The target is an enoyl-CoA hydratase/isomerase from Streptomyces.

Target sequence: MSTLPPAEELADGLGLRLRIGGAVPLDALTLALDDLCRRADARDRQTVAVLMLGDGTSGGPWPGDVGVQDVSRWERAVRRLERLAAVTVAVASGTCGGPSLDPLLTADYRMATPDLRLVLPVNDGHFWPGMAVHRLVRHTGLAHARRLVLWGHDVTAPRALEYGLIDETVPDTGEAVRTATVWLGRASAAEVAVRRALLLEAASTLHEDALGTHLAACARELRRLRPAPDEPALPRPDALPEAAPPAPPGSSAASARTDAAGGAADADRPGSTGS

Starting minibinder sequence: GLLAQLREIQARFDRVAKEAGGPLTPDQKKLRLYIEALIKNPESRFLNQANLDWLREGIKQVFQVD

Backbone model:
């Protein structure tokens, strides 16, 4: 049985935070990811899932002394996290070893401390051939991914920014996590999840095969942007304004920010579509 | 600058909340969390003009004021 601390609420329940790191067995890590996902899905309000990655390395080869069925369960848990309806945030601090890479690559918004050393899962000179290889190509392109997988060493924060592995460096994880949880939690998790799905499928789907999925998403968006026929335009029941994009990418501490589509609904546009 | 505008927004929130009286609604509490997060982390990239404008509009909406 795992001894990983359970995920904790933060920011008055807007976030659910799991700490990952250290010498923890693969089955315990798998259960912790599944528990985070289950708890995020079960909440009756929108929740940001937060992954705190750090606490050094396991001291041995990743993923430890396990069988392929244990690896399969881990890969399913990581995939579940990747497809979670909730917005996901990862924060990598200091030295981050074997259990950190996969969750880091799934997150919608990724931060690190300036002293980041992301230790790649290399055993006797050979990168562990898990699904991180697949994700690295998607996130960094083949040229960068080849460099990391075949010839890579520990990844520093500047290199992680350069390769697009993280979006921002932050000097203090506590305040940065709270701020990101609160402000990214403003975005509709459902709308983020739709766009994430489109992004995830883009590399493996031909234009003509993807068009139908994109048109369905466009139709959903068009319905959101205008009132139903025969209904007056009303203020939104939740009273908060539409989400705005994050800070522009010109900050010296940041890479490109997420392009959350938080434009204000045009509730004042006349939208008669006769019944 | 941006920090001065944020402090003005916080002051307006507090003033309007006092004038409204009573406990804050859930949406008013949520808006307070957005303001407080930036106050506690003023070097955040989330402290920017677009988000300050959003906060100003949020105060109007959650308190129904001009």
């Amino acid at each position: 049985m795992s001894t990983l601390p359970p995920a904790e609420e933060l920011a008055d329940g807007l976030g659910l935070r799991l700490r990952i790191g250290g010498a923890v067995p693969l089955d315990a890590l798998t259960l912790a990811l599944d528990d985070l996902c289950r708890r995020a899905d079960a909440r009756d309000r929108q929740t940001v899932a937060v992954l705190m990655l750090g606490d050094g390395t396991s001291g041995g080869p990743w993923p430890g002394d396990v069988g392929v069925q244990d690896v399969s369960r881990w890969e399913r848990a990581v995939r579940r996290l990747e497809r979670l309806a909730a917005v996901t945030v990862a924060v990598a601090s200091g030295t981050c070893g074997g259990p950190s890479l996969d969750p880091l690559l799934t997150a919608d918004y990724r931060m690190a401390t300036p002293d980041l050393r992301l230790v790649l899962p290399v055993n006797d000179g050979h990168f562990w051939p898990g699904m991180a290889v697949h994700r690295l190509v998607r996130h960094t392109g083949l040229a960068h991914a080849r460099r990391l997988v075949l010839w890579g060493h520990d990844v520093t924060a500047p290199r992680a920014l350069e390769y697009g592995l993280i979006d921002e460096t932050v000097p203090d994880t506590g305040e940065a996590v709270r701020t990101a949880t609160v402000w990214l939690g403003r975005a509709s998790a459902a709308e983020v999840a739709v766009r994430r799905a489109l992004l995830l499928e883009a590399a493996s789907t031909l234009h003509e095969d993807a068009l139908g999925t994109h048109l369905a998403a466009c139709a959903r968006e068009l319905r959101r942007l205008r009132p139903a026929p025969d209904e007056p335009a009303l203020p939104r029941p939740d009273a908060l304004p539409e989400a705005a994009p994050p800070a522009p990418p010109g900050s010296s501490a940041a890479s490109a920010r997420t392009d959350a589509a938080g434009g204000a609904a045009d509730a004042d546009r006349p939208g008669s579509t006769g019944s | 600058g941006l920090l001065a505008q944020l402090r003005e927004i916080q002051a307006r929130f507090d003033r309007v909340a006092k004038e409204a009286g009573g406990p804050l609604t859930p949406d008013q509490k949520k808006l307070r969390l957005y303001i407080e997060a930036l106050i506690k982390n003023p070097e955040s990239r989330f402290l920017n003009q677009a988000n300050l404008d959003w906060l100003r509009e949020g105060i109007k909406q959650v308190f129904q004021v001009d």

Every structure here was predicted, and every binding outcome was inferred from those predictions rather than measured.

The first round made D27N+K30R in the second helix of the starting binder, and predicted affinity was higher. D27 had only grazed the target's P237, and N27 made similarly light contact with D238, A239 and L240 in the same loop. K30 had no consistent partner, while R30 lay near the target's R45, a pairing of like charges that would not normally help. Removing a negative charge near the target's D238 may have been useful, but the contacts did not clearly explain the gain. This variant became the template, the design on which further substitutions were made.

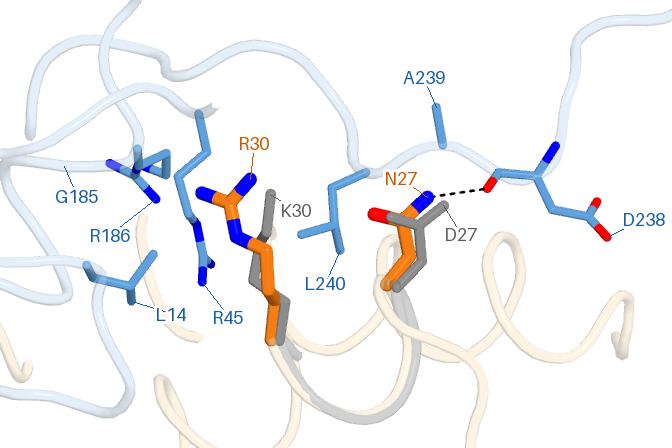
D27N+K30R is shown with old side chains in gray, new ones in orange and target residues, including R45, D238, A239 and L240, in blue. Here and below, any dashes link polar atoms that lie close in one sampled model; the text goes by what most predictions agree on, which may be fewer bonds.

Round two combined F46S, in the loop between the binder's second and third helices, with G58Q in the third helix. The result was far inferior by the score, and the template was kept. F46 had rested against T179, A180, W183 and L184 on a target helix, whereas G58 had merely brushed the target's P241. The variant could not be placed reliably, so its contacts were unknown. A small, polar serine would cover little of that largely nonpolar patch, making the lost ring a likely cause, although G58Q may have contributed.

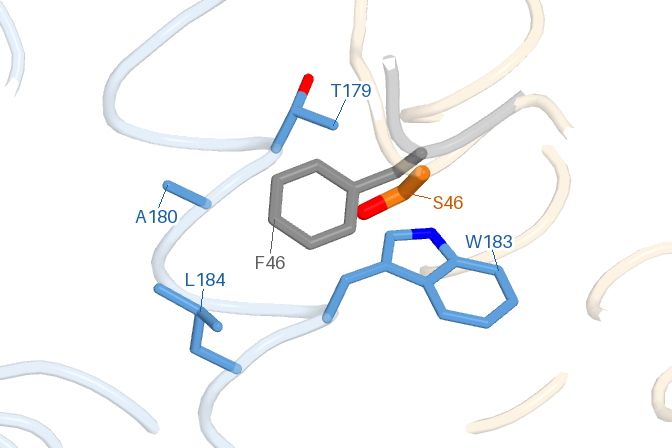
F46S is overlaid on the template's pose beside target residues T179, A180, W183 and L184.

In round three, Y34L+W54Y changed one aromatic residue in each of the second and third helices, and predicted affinity rose. L34 preserved what tyrosine had done, lying against the target's V182, W183 and R186 with a backbone hydrogen bond to W183. Y54 stayed on the target's W183 and R186 but met L240 in place of P241. The binder also shifted, and its R30 now lay against the target's V182 and hydrogen-bonded to that residue's backbone. The smaller side chains may have allowed a better seating, though neither could be credited alone. Both entered the template.

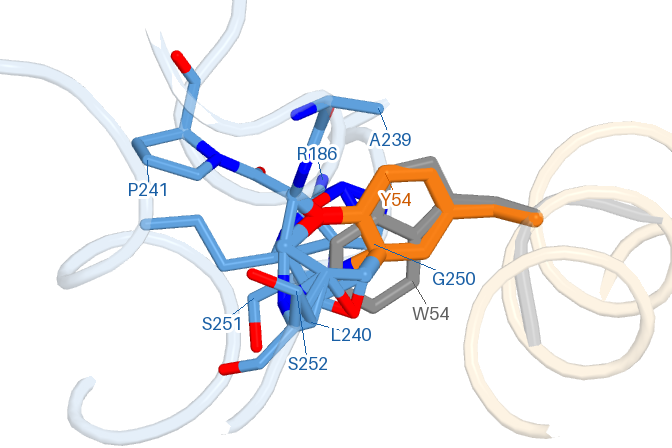
W54Y appears near target residues R186, L240 and P241, with the earlier binder superimposed on the new pose.

Round four tried F46L in the loop with Y54F+G58Q in the third helix. Predicted affinity was much lower, and none was retained. L46 reached the target's T179 and A180 but no longer W183 or L184, suggesting that a nonpolar side chain also needed enough size to span this patch. F54 lost the target's L240, and Q58 only skimmed L234. As the binder moved, its R30 left the target's L14 and V182. New contacts, including a hydrogen bond from the binder's N51 to the target's R186, apparently did not compensate.

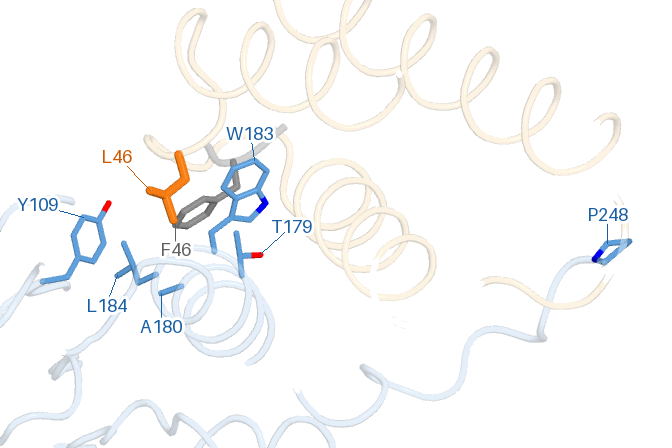
F46L is shown among target residues Y109, T179, A180, W183 and L184.

In round five, L33N+L34D replaced neighboring leucines in the second helix and proved far inferior by the score. N33 hydrogen-bonded to the target's D12, against which L33 had rested. D34 kept its contacts with the target's V182 and W183 and formed a salt bridge with R186. In the altered pose, the binder's R30 stopped packing against V182 and approached the like-charged R186. Polar groups pay a price for shedding water at an interface, and the new bonds probably did not repay it or replace the leucines' nonpolar surface. The template kept both leucines.

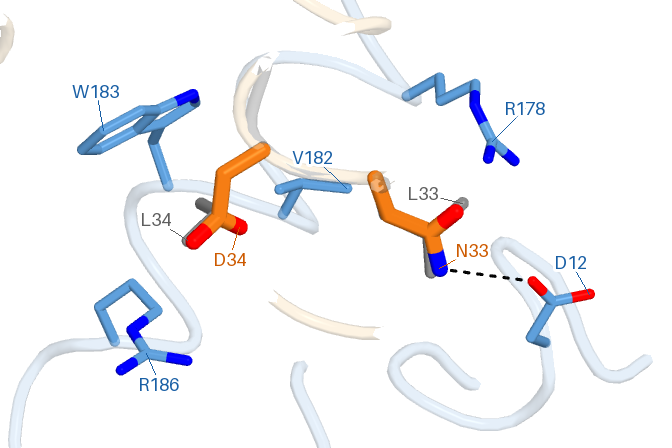
L33N+L34D is shown with target residues D12, V182, W183 and R186, the earlier binder overlaid on the new pose.

Round six introduced P26E+K40R at opposite ends of the second helix, leaving predicted affinity essentially unchanged. Neither residue at position 26 engaged the target consistently. K40 had been close to the target's R178, and R40 lay against both E175 and R178, forming a salt bridge with E175. The new attraction may have been offset by the neighboring positive charge. The pair was not adopted.

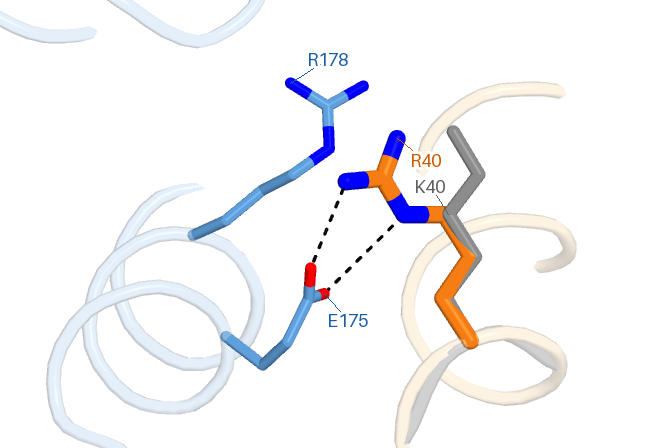
K40R appears beside target residues E175 and R178, with the earlier binder aligned to the new pose.

For round seven, R30I+E36S in the second helix accompanied Y54W in the third, and the variant was inferior by the score. R30 had lain against the target's L14 and V182 and hydrogen-bonded to the V182 backbone. Isoleucine, shorter and without a side-chain donor, made no lasting contact. Position 36 had no partner before or after. W54 kept the target's W183 and R186 but lost L240, while the binder's N51 gained a hydrogen bond to R186. Losing the arginine was a plausible cause, though inseparable from the other substitutions, and the template stood.

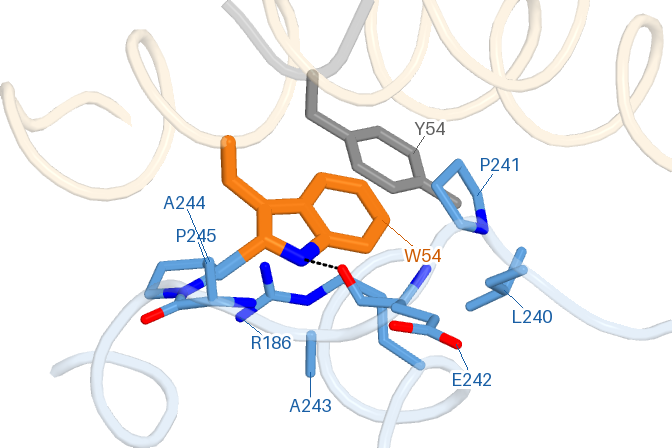
Y54W is shown with target residues R186 and L240 through P245.

Round eight paired N48F in the binder's loop with Q61E in its third helix. Predicted affinity fell sharply, and both were discarded. Neither original residue had held a stable contact with the target, and the variant had no dependable pose, so the contacts offered no explanation.

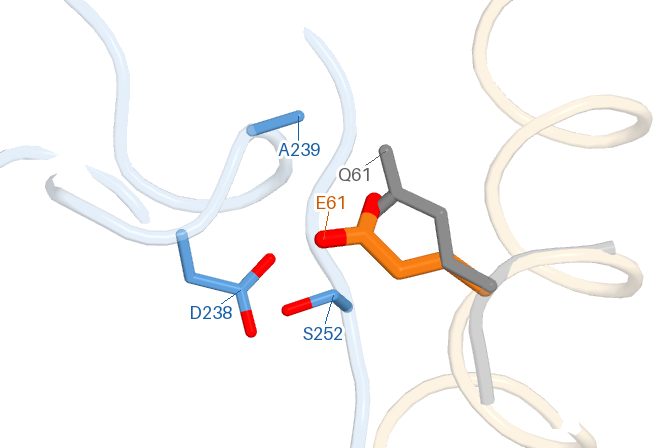
Q61E is superimposed on the template's pose near target residues D238, A239 and S252.

In round nine, R32K in the second helix and E43S in the loop gave a design about level with the template by the score. Neither position engaged the target before or after. The pose shifted, and the binder's R45 lost a hydrogen bond to the target's Y109, which suggested that this bond was dispensable. The template was left as it was.

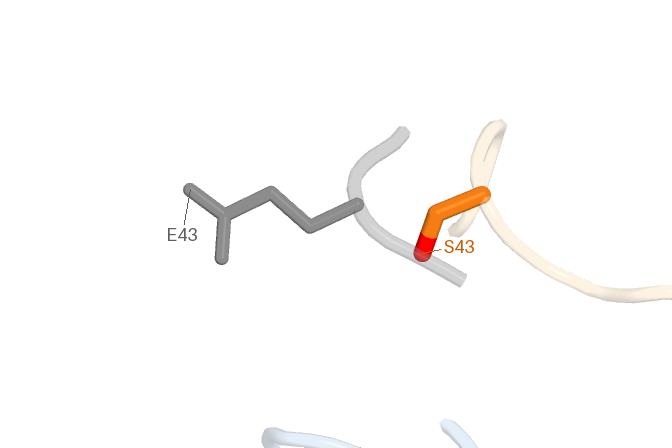
E43S is shown with no target residue near enough to be drawn.

Round ten made L33S+V62Y, in the second and third helices respectively, and predicted affinity was far lower. S33 gave up leucine's contact with the target's D12 and only grazed V182. Y62 reached the target's L240, where valine had had no partner, and the binder's R45 picked up P249. However, the binder's R30 lost its hold on the target's L14 and V182. Together with round five, this suggested that L33 helped seat the second helix, although it was never changed alone. Neither substitution was carried forward.

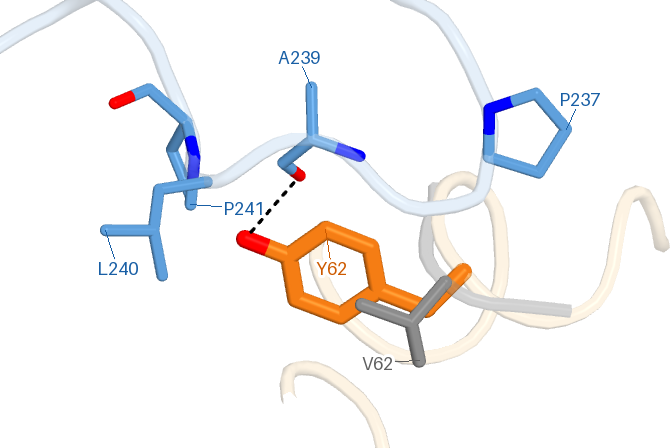
V62Y appears with target residues P237, A239, L240 and P241, the earlier binder placed on the new pose.

Round eleven joined K29L in the second helix to N51I in the third. By the score, the variant was greatly inferior, and it was set aside. K29 had made no regular contact, but N51 had rested against the target's W183. No trustworthy pose emerged for the variant. A branched, nonpolar isoleucine may have fitted poorly beside W183, but an effect of K29L could not be excluded.

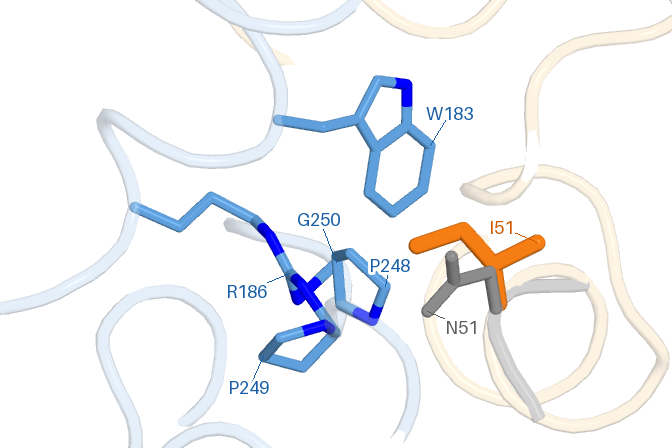
N51I is overlaid on the template's pose with target residues including W183 and R186.

Both substitutions of round twelve, N41D+F46N, lay in the binder's loop, and they lowered predicted affinity greatly. D41 preserved asparagine's contact with the target's E175 and its hydrogen bond to T179, though it put a negative charge beside a glutamate. N46 touched only the target's W183, giving up T179, A180 and L184, and the binder's R30 came away from V182. As in rounds two and four, losing the phenylalanine's broad coverage was a likely cause. The template was retained.

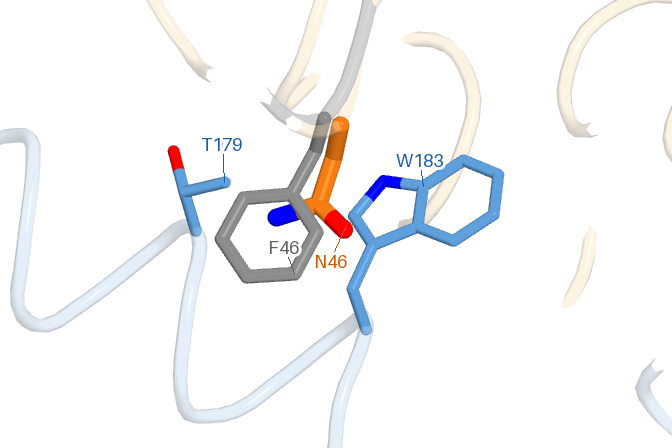
F46N is shown beside target residues T179 and W183, with the earlier binder superimposed on the new pose.

Round thirteen made R32K+Q61N+Q64R, in the second helix, third helix and C-terminal tail respectively, and the design was superior by the score. None of the original residues had consistently met the target, and K32 still did not. N61 now brushed the target's loop from P232 to P235, and R64 lay against P232. Since R32K had been part of a neutral pair in round nine, the new loop contacts were the likelier source of the gain, though no substitution was isolated. All three joined the template.

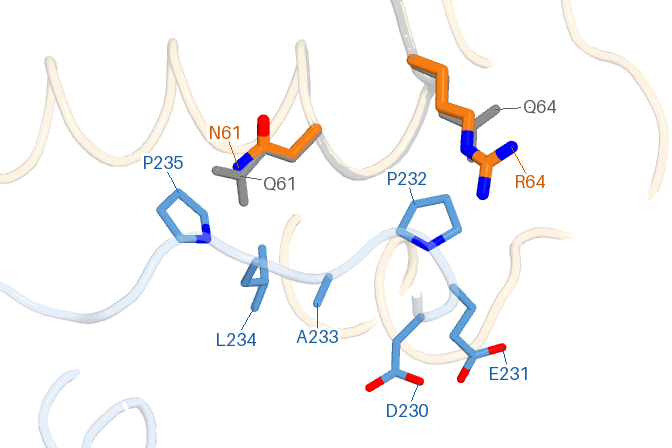
Q61N+Q64R appears along target residues D230 through P235, with the earlier binder overlaid on the new pose.

Round fourteen combined L34M in the second helix with R45K in the loop, and predicted affinity was lower. M34 reproduced leucine's contacts with the target's V182, W183 and R186, while K45 kept the target's E168 but lost A243. The binder's A37 also lost contact with V182, although its K29 gained a salt bridge to the target's D12. Looser packing may have outweighed that bridge, but either substitution could have been responsible. Neither was kept.

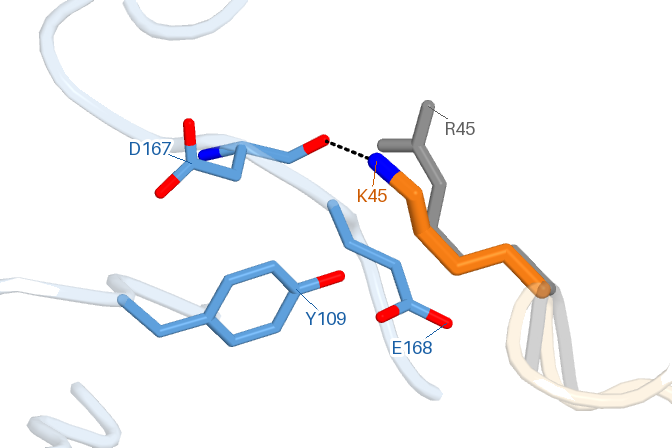
R45K is shown with target residues Y109, D167 and E168.

The best design was therefore the template from round thirteen. It carried D27N+K30R+R32K+Y34L+W54Y+Q61N+Q64R, its modelled interface was a confident one, and its predicted affinity was much higher than that of the starting binder.

Final sequence: GLLAQLREIQARFDRVAKEAGGPLTPNQKRLKLLIEALIKNPESRFLNQANLDYLREGIKNVFRVD

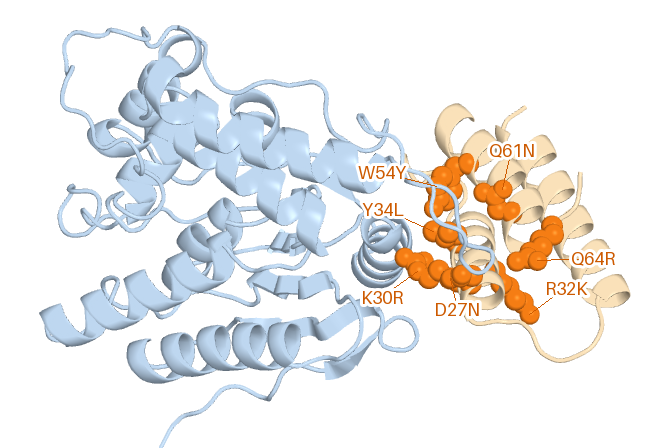
The whole final complex is shown with the target in pale blue, the binder in pale orange and side chains that differ from the start as orange spheres.

Overall, the predictions favored a binder that covered the target helix from E175 to R186 and surrounded W183, here with binder residues L34, L38, F46, N51, Y54 and L55. Because substitutions always came in groups, the preferences at single positions remained inferences. They pointed to a large aromatic side chain at binder position 46, leucines at 33 and 34, tyrosine at 54 and asparagine at 51. At position 30 they favored arginine, long enough to lie against the target's L14 and V182 while hydrogen-bonding to its backbone. At the edges, the binder's N41 hydrogen-bonded to the target's T179, and N27, E57, V62 and R64 met the target's loop from P232 to P235. The predictions disfavored smaller or polar replacements for F46, polar replacements for L33 and L34, and changes that pulled R30 away from V182. They gave no support for trading nonpolar packing for an extra salt bridge.